Designing a minibinder for a DDE Tnp4 domain-containing protein

The target is a DDE Tnp4 domain-containing protein, with the sequence: MKGVTGMSVSEFQELEEKFEKKLKKEKQKQYEKDIKKGKRERQPGGGRIGNLETAADKLFYILFYFKCYPTFDVIGLMFGLDRSNACRNVHKLIPVLNGILKDAMVLPKRQIHTTEELFEIFPVVHDLFIDATERQIQRPKNKHKQKENYSGKKKRHTKKNTIICDENKEIRYLGPTVVGKKHDYGTFTDEFPTEPPPIPPPDTPPLPGDFRFWGDPAYIGIEKDFPWLNVIIPKKKPKGKELTQYEKHLNKLISGIRVKVEHAIGGVKRFGIVSNILRNKIKDIEDKVMEISCGLWNYHVISS

The starting minibinder is: MKKYESPTSLDKKDLKIVKKYAKENGVDPSSLFYMDDDDDDDYRPRPGDENSLFILKFLYLLAQGMTIREAFEEIEKE

Modelled complex:
């Protein structure tokens, strides 16, 4: 089960119950909409998708698509669907999967518009860890897009997202998908407010001083933009000088603690649709599949 | 349940059976394999990676006459 869906048997069974309820609600909602317009006389479920009869079959189909990322010809062959029906089912089931993950409250935040929204995460957890994740894309045919998406670091065309996870490896924030050429720090400053939080009312306790925000060297400068946060970033080697033994030791400790975000990114990348070259050409699909894959990882984290 | 056994790996004869099954169902046999970009620095072997091997094993069981449910149950024994 886990090797082909990314989910344990118990996780799959729990998701199946939610998936069945969501499918029934969506079919009933569409049926009621169609009756109101006078377009339909029969109950939902009159149309059939070959070998996708049950909620379990449909859930397995979409989870398998995310985990193994077969072509539509291949998944169609596996499930007795022609290529167009295989494609239609993937696109029909993505919103259903997204909906059950949203209902389970495991989707990451996608936008942080105010400093208060950032602080809402801290009262639940003590530590947040920031990194960026990069994934390869097909080489664009347009020469300007080739240059925009080319990552000199990876020597290939990529897209990336900012990820913030907590001490439990739950992904709390997933930034919008950006081109691979964009610098990680510049991406962060575009996505987060730099103004300090409002002064709280006199009877409001301050946040505890043991809340921590952990970055890697790509995020040097964050401590200037967020002086009210306890920000921990490794020291960068000064030009023409060595780091002290104390600074080297601290950098090693920071790197060891930041393994949390590396594990979270690794967990998301176990889904083949995230780690493999994206073949889907629908607008914003790369962003949607990243969000869903983060939600599946988070579901696994909270079920452990 | 049918008397098939899920193969631990697929040899050249087994791959021919899978490719023939794909062709008979209107699928280009070359689409059974994972494709890298020509300029990709990272090696991604095909066949033989875990996901590709699972897909090929599953298709092999279908080609032997198993239903989709039977093939899924057979592979889950691993």
């Amino acid at each position: 089960m886990k090797g082909v869906t990314g989910m344990s048997v118990s996780e799959f069974q729990e998701l199946e119950e939610k998936f069945e309820k969501k499918l029934k609600k969506e079919k009933q909602k569409q049926y009621e909409k169609d009756i109101k317009k006078g377009k339909r006389e029969r109950q939902p479920g009159g149309g059939r998708i070959g070998n996708l009869e049950t909620a379990a079959d449909k859930l397995f189909y979409i989870l398998f698509y995310f985990k193994c990322y077969p072509t539509f010809d291949v998944i169609g062959l596996m499930f007795g669907l022609d290529r167009s029906n295989a494609c239609r089912n993937v696109h029909k089931l993505i919103p259903v999967l997204n909906g059950i993950l949203k209902d389970a409250m495991v989707l990451p935040k996608r936008q942080i518009h105010t400093t208060e929204e950032l602080f809402e995460i801290f009262p639940v957890v003590h530590d947040l860890f920031i990194d960026a994740t990069e994934r390869q894309i097909q080489r664009p045919k347009n020469k300007h897009k080739q240059k925009e998406n080319y990552s000199g670091k990876k020597k290939r065309h990529t897209k990336k997202n900012t990820i913030i996870c907590d001490e439990n490896k739950e992904i709390r924030y997933l930034g919008p998908t950006v081109v691979g050429k964009k610098h990680d720090y510049g991406t962060f400053t575009d996505e987060f407010p730099t103004e300090p939080p409002p002064i709280p009312p006199p009877d409001t306790p301050p946040l505890p001083g043991d809340f921590r925000f952990w970055g890697d060297p790509a995020y040097i400068g964050i401590e200037k933009d967020f002086p009210w946060l306890n920000v921990i970033i490794p020291k960068k080697k000064p030009k023409g000088k060595e780091l002290t033994q104390y600074e080297k030791h601290l950098n090693k400790l920071i790197s060891g603690i930041r393994v949390k975000v590396e594990h979270a990114i690794g967990g998301v990348k176990r889904f083949g649709i995230v780690s493999n070259i994206l073949r889907n050409k629908i607008k914003d699909i790369e962003d949607k599949v990243m969000e869903i894959s983060c939600g599946l990882w988070n579901y696994h984290v909270i079920s452990s | 349940m049918k008397k098939y056994e899920s193969p631990t790996s697929l040899d050249k004869k087994d791959l021919k059976i899978v490719k023939k099954y794909a062709k008979e169902n209107g699928v280009d046999p070359s689409s059974l394999f994972y494709m890298d970009d020509d300029d990709d620095d990272d090696y991604r072997p095909r066949p033989g990676d875990e996901n590709s091997l699972f897909i090929l094993k599953f298709l092999y069981l279908l080609a032997q006459g198993m239903t989709i449910r039977e093939a899924f149950e057979e592979i889950e024994k691993e």

All structures and binding outcomes described here are computed predictions, not measurements.

Round 1 introduces N25L/M35V/D42W, which underperforms the starting design in silico. The binder's Asn25, in helix 1, originally rests against target Leu77, while its loop residues Met35 and Asp42 have no lasting contacts. The variant cannot be placed reliably on the target, so the loss cannot be traced to any one substitution. The starting design remains the baseline.

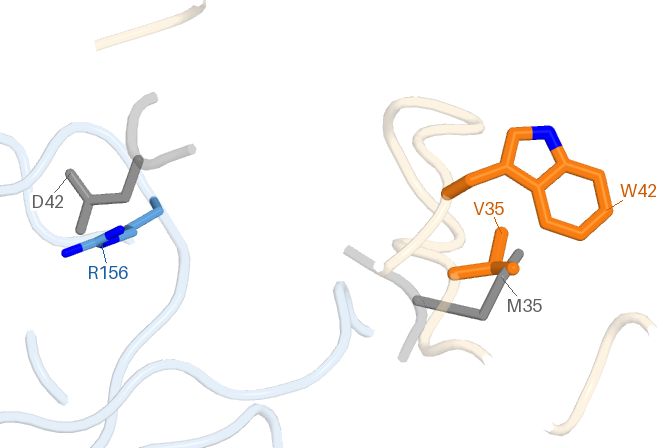
D42W and M35V near target Arg156, with the variant superimposed on the earlier pose; old side chains are gray, new ones orange and target residues blue. These views use one predicted model apiece and draw its polar contacts as dashes; a bond that most other predictions lack is treated as absent in the text.

In round 2, F72R greatly improves predicted binding. Phe72, in binder helix 4, lies against target Phe60. Arginine preserves that contact and adds a salt bridge to target Asp57, plausibly because its long hydrocarbon stem and charged tip suit a place where aromatic and acidic residues meet. The binder also shifts: its Phe54 trades target Phe64 for Gly3 and Cys68, and its Ile55 and Leu62 leave target Met78. The gain may therefore reflect the new pose as well as the charge pair. This variant becomes the baseline.

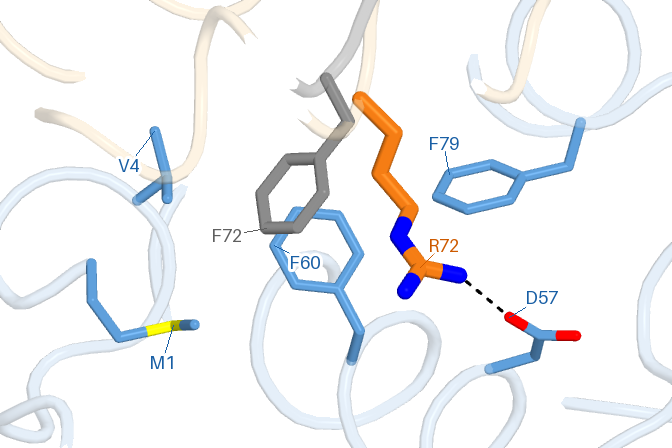
F72R with target Met1, Val4, Asp57, Phe60 and Phe79.

Round 3 tests F58M/I68V, and the pair is predicted to stabilize the complex. In binder helix 3, Phe58 touches only target Met78, whereas Met58 also reaches Phe60 and Phe64. A flexible chain may follow this hydrophobic surface better than a rigid ring. In helix 4, the smaller Val68 keeps target Phe79 and exchanges Met78 for Phe60. Binder Leu62 returns to Met78, while Arg72 loses its salt bridge, so that charge pair appears dispensable. Both substitutions are carried forward.

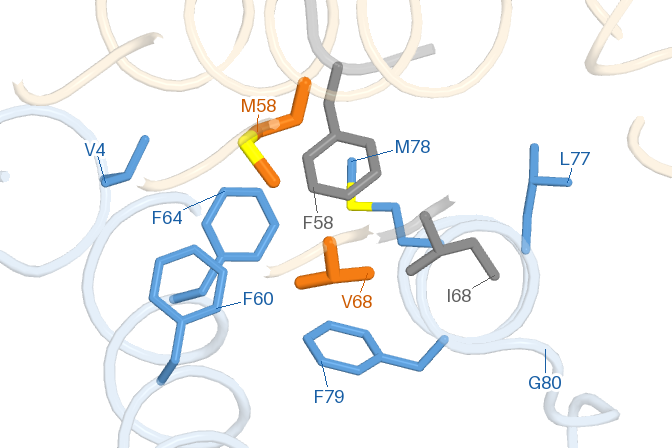
I68V and F58M among target Val4, Phe60, Phe64, Leu77, Met78, Phe79 and Gly80.

With V27I/K57M/R69Y, round 4 ranks better than the baseline. The binder's loop residue Ile27 adds target Val74 to the Asp73 and Leu77 that valine already touches. Tyr69, in helix 4, gives up arginine's salt bridges to target Glu53 and Asp57 and instead lies against Asp57, Phe60 and Phe79. Binder position 57 has no persistent contact as either lysine or methionine. Elsewhere, binder Glu50 pairs with target Lys67, and binder Asn51 gains a hydrogen bond to the backbone of target Arg270. Broader nonpolar packing is a reasonable explanation, although the individual effects are not separated. All three substitutions enter the baseline.

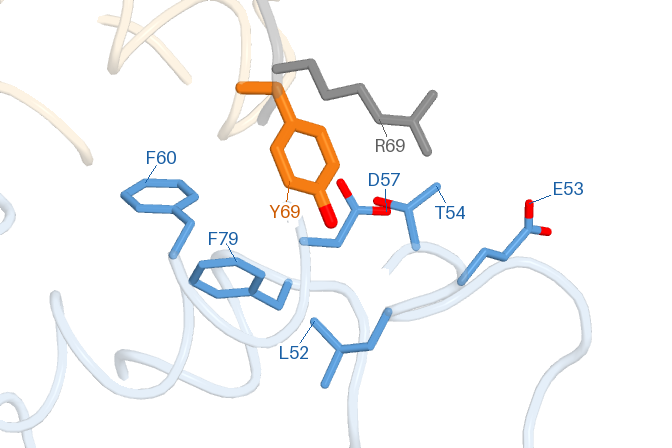
R69Y beside target Leu52, Glu53, Thr54, Asp57, Phe60 and Phe79.

Round 5 restores isoleucine with V68I, and predicted binding is essentially unchanged. Either side chain meets target Phe60, Met78 and Phe79, although binder Tyr43 loses touch with target Ile277 in the variant. The site seems to accept both branched residues. This hints that Met58 mattered more in round 3, though the surrounding sequence has since changed. Val68 stays.

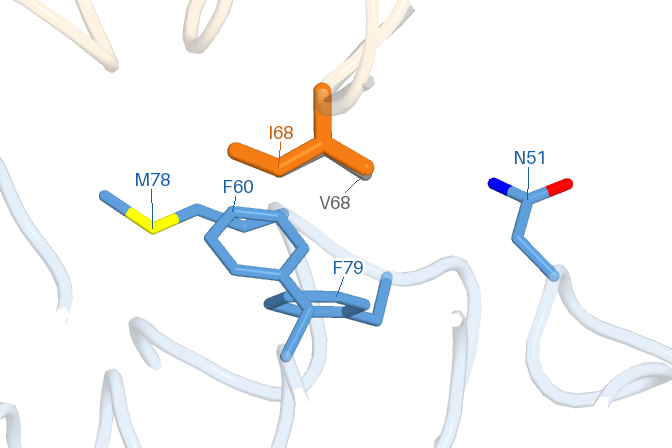
V68I with the target's Asn51, Phe60, Met78 and Phe79.

The round 6 variant, L32A/F54M, is less likely to bind, by the model. Binder position 32, in helix 2, only grazes the target before and after. Met54, in helix 3, meets the same target residues as phenylalanine: Gly3, Val4 and Cys68. Binder Arg72 exchanges target Phe12 for Met1. These contacts do not clearly explain the decline, though a ring may fill the site better or Leu32 may support the binder's fold. Neither substitution is kept.

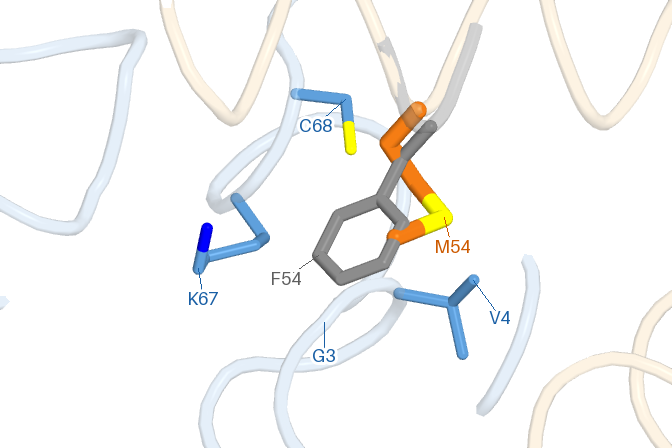
F54M next to target Gly3, Val4, Lys67 and Cys68.

In round 7, I27V/D36N/N51V ranks far worse. Asn51, in binder helix 3, hydrogen bonds to target Lys67 and to the backbones of Lys67 and Arg270. Valine has no polar side-chain group and retains only the packing on target Cys68. Binder Val27 loses target Val74, and loop residue Asn36 merely brushes target Ile277. The pose shifts, and binder Glu50 loses its salt bridges to Lys67 and Arg270. Disruption of this polar network is a likely cause, but it is not tested alone. The baseline stands.

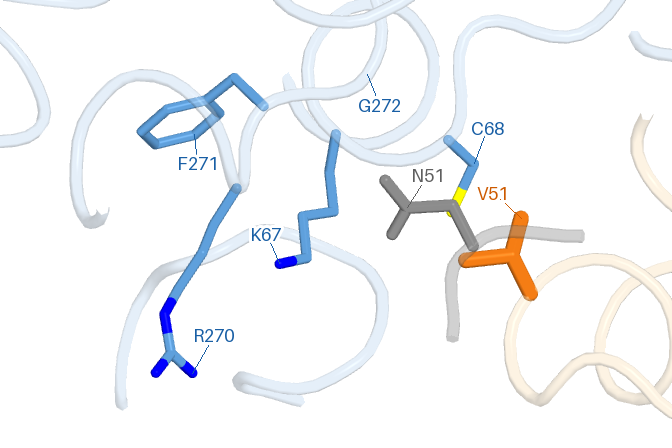
N51V with target Lys67, Cys68, Arg270, Phe271 and Gly272.

Round 8 makes M58I/E76N, which is predicted to destabilize the complex. Binder Ile58 touches target Phe64 and Met78 just as methionine does, although its branched shape may fit less comfortably. Glu76, in binder helix 4, lies against target Gly3 and hydrogen bonds to the backbone of Val4. The shorter asparagine makes such contacts with target Met1 instead. Binder Glu50 also loses target Arg270, and Arg72 leaves target Phe12. Either substitution could be responsible, and both are dropped.

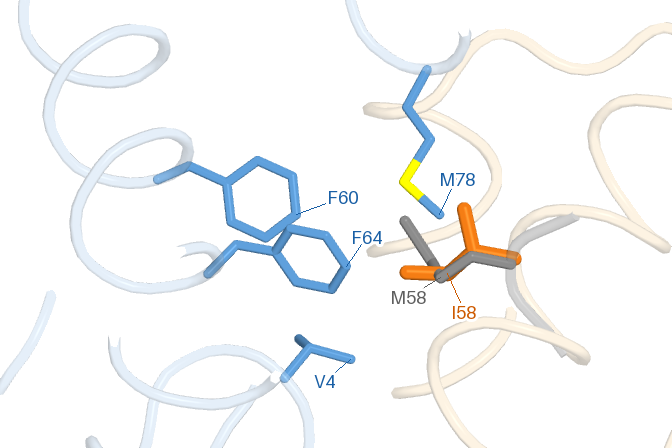
M58I amid target Val4, Phe60, Phe64 and Met78.

Y21W/D36P, in round 9, sharply reduces predicted binding. In binder helix 1, tryptophan rests on target Leu77 as tyrosine does, and loop position 36 stays clear of the target. The indirect changes may matter more: binder Ile27 loses target Val74, Val68 loses target Met78, and Asn51 no longer bonds to the target's Arg270 backbone. The bulkier ring or the restricted backbone of proline could unsettle the fit. The baseline is retained.

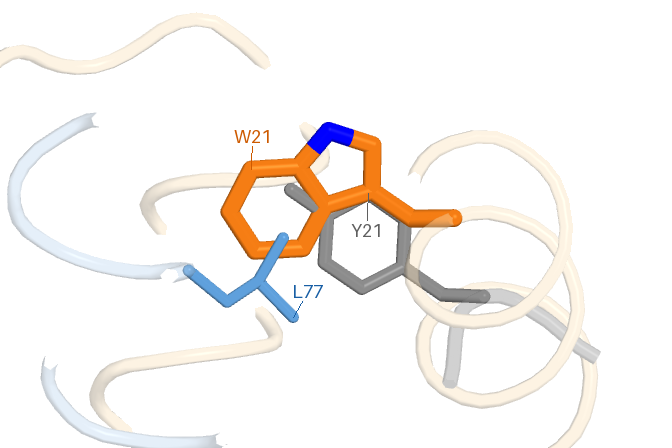
Y21W against target Leu77.

Round 10 combines D40P/R72E/E76D and underperforms badly in silico. In the baseline, binder Arg72 packs against target Val4, Phe12 and Phe60, Glu76 reaches the target's Val4 backbone, and loop residue Asp40 grazes target Arg139. The variant yields no dependable binding arrangement. Glutamate at 72 would put a negative charge near a hydrophobic patch and the target's acidic Asp57, while aspartate at 76 would have less reach. These explanations remain inferences, and the variant is set aside.

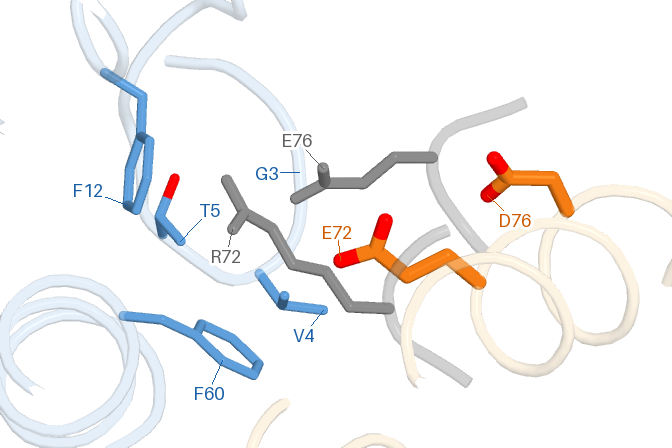
R72E and E76D near target Gly3, Val4, Thr5, Phe12 and Phe60, with the variant superimposed on the earlier pose.

For D42A, in round 11, the ranking is about the same as the baseline's. Neither aspartate nor alanine at this binder loop position holds a contact with the target, so the negative charge appears to contribute little. Asp42 is left in place.

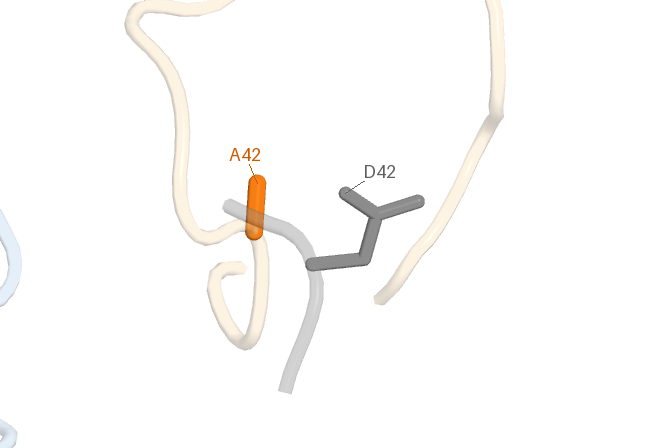
D42A, with the old binder superimposed on the new pose and no target residue near enough to draw.

Round 12 brings I27S/D40N/R46Q, and by the model it is much less likely to bind. The small, polar Ser27 keeps target Leu77 but loses Asp73 and Val74. Binder position 40 remains marginal, and Gln46 removes a like-charge approach between binder Arg46 and target Arg156, with no net benefit. Binder Glu50 and Asn51 both lose target Arg270. Along with rounds 4 and 7, this suggests that position 27 needs hydrophobic bulk, although it is never changed alone. None of these substitutions is adopted.

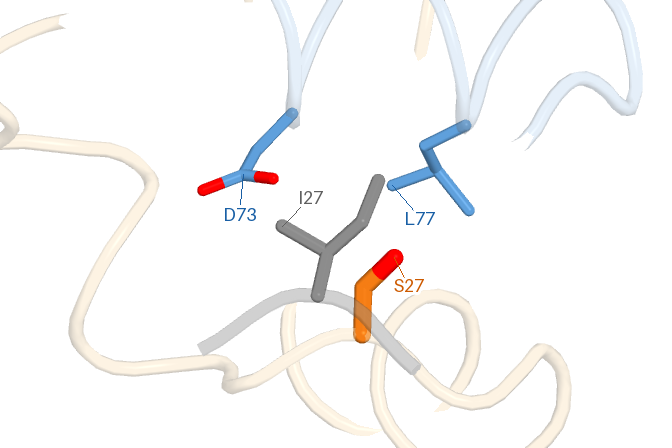
I27S by target Asp73 and Leu77, with the old binder superimposed on the new pose.

In round 13, F54N/L62Y ranks worse. Both positions lie in binder helix 3. Asn54 retains target Val4 but loses Gly3 and Cys68, while Tyr62 meets target Met78 as leucine does. Binder Tyr69 gains hydrogen bonds to target Asp57 but leaves Phe79. Lost nonpolar packing probably outweighs the added polar contacts, and the baseline holds.

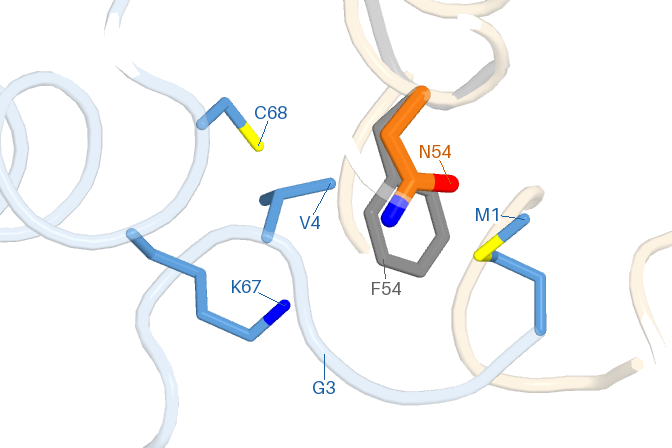
F54N with target Met1, Gly3, Val4, Lys67 and Cys68.

Round 14 tests Y69K, and predicted binding is reduced. Binder Tyr69 covers target Asp57, Phe60 and Phe79, whereas lysine forms no lasting contact despite the nearby acid. Binder Val68 also loses target Met78, and Arg72 loses target Phe12. This single substitution suggests that the ring's packing is worth more here than a positive charge, so Tyr69 remains.

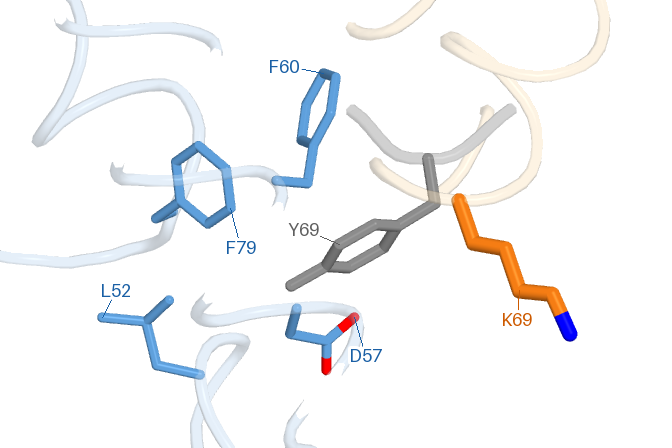
Y69K near target Leu52, Asp57, Phe60 and Phe79.

The best design is the round 4 variant, carrying V27I/K57M/F58M/I68V/R69Y/F72R. It ranks far better than the starting design, and its interface is predicted with confidence.

Its sequence is: MKKYESPTSLDKKDLKIVKKYAKENGIDPSSLFYMDDDDDDDYRPRPGDENSLFILMMLYLLAQGMTVYEAREEIEKE

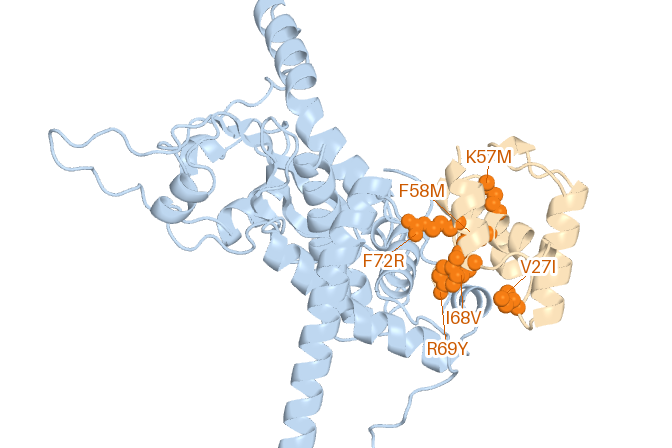
The final complex, with the target in pale blue, the binder in pale orange and side chains that differ from the start as orange spheres.

Against this target, the predictions favor a hydrophobic face on binder helices 3 and 4 that covers target Phe60, Phe64, Met78 and Phe79. That face uses methionine at 58, leucines at 59 and 62, valine or isoleucine at 68, and tyrosine at 69. Arginine at 72, beside target Val4, Phe12 and Phe60, has the strongest support from a single substitution. Around these, binder Phe54 covers target Gly3, Val4 and Cys68, while binder Ile27 and Tyr21 meet target Leu77. Polar anchors come from binder Glu50 and Asn51 at target Lys67 and Arg270, and from binder Glu76 at the target's Val4 backbone.

The predictions disfavor lysine at binder position 69. Less conclusively, because they appear only in combinations, they also disfavor an acid at 72, smaller residues at 27 or 76, nonaromatic residues at 54, and the loss of hydrogen bonding at 51.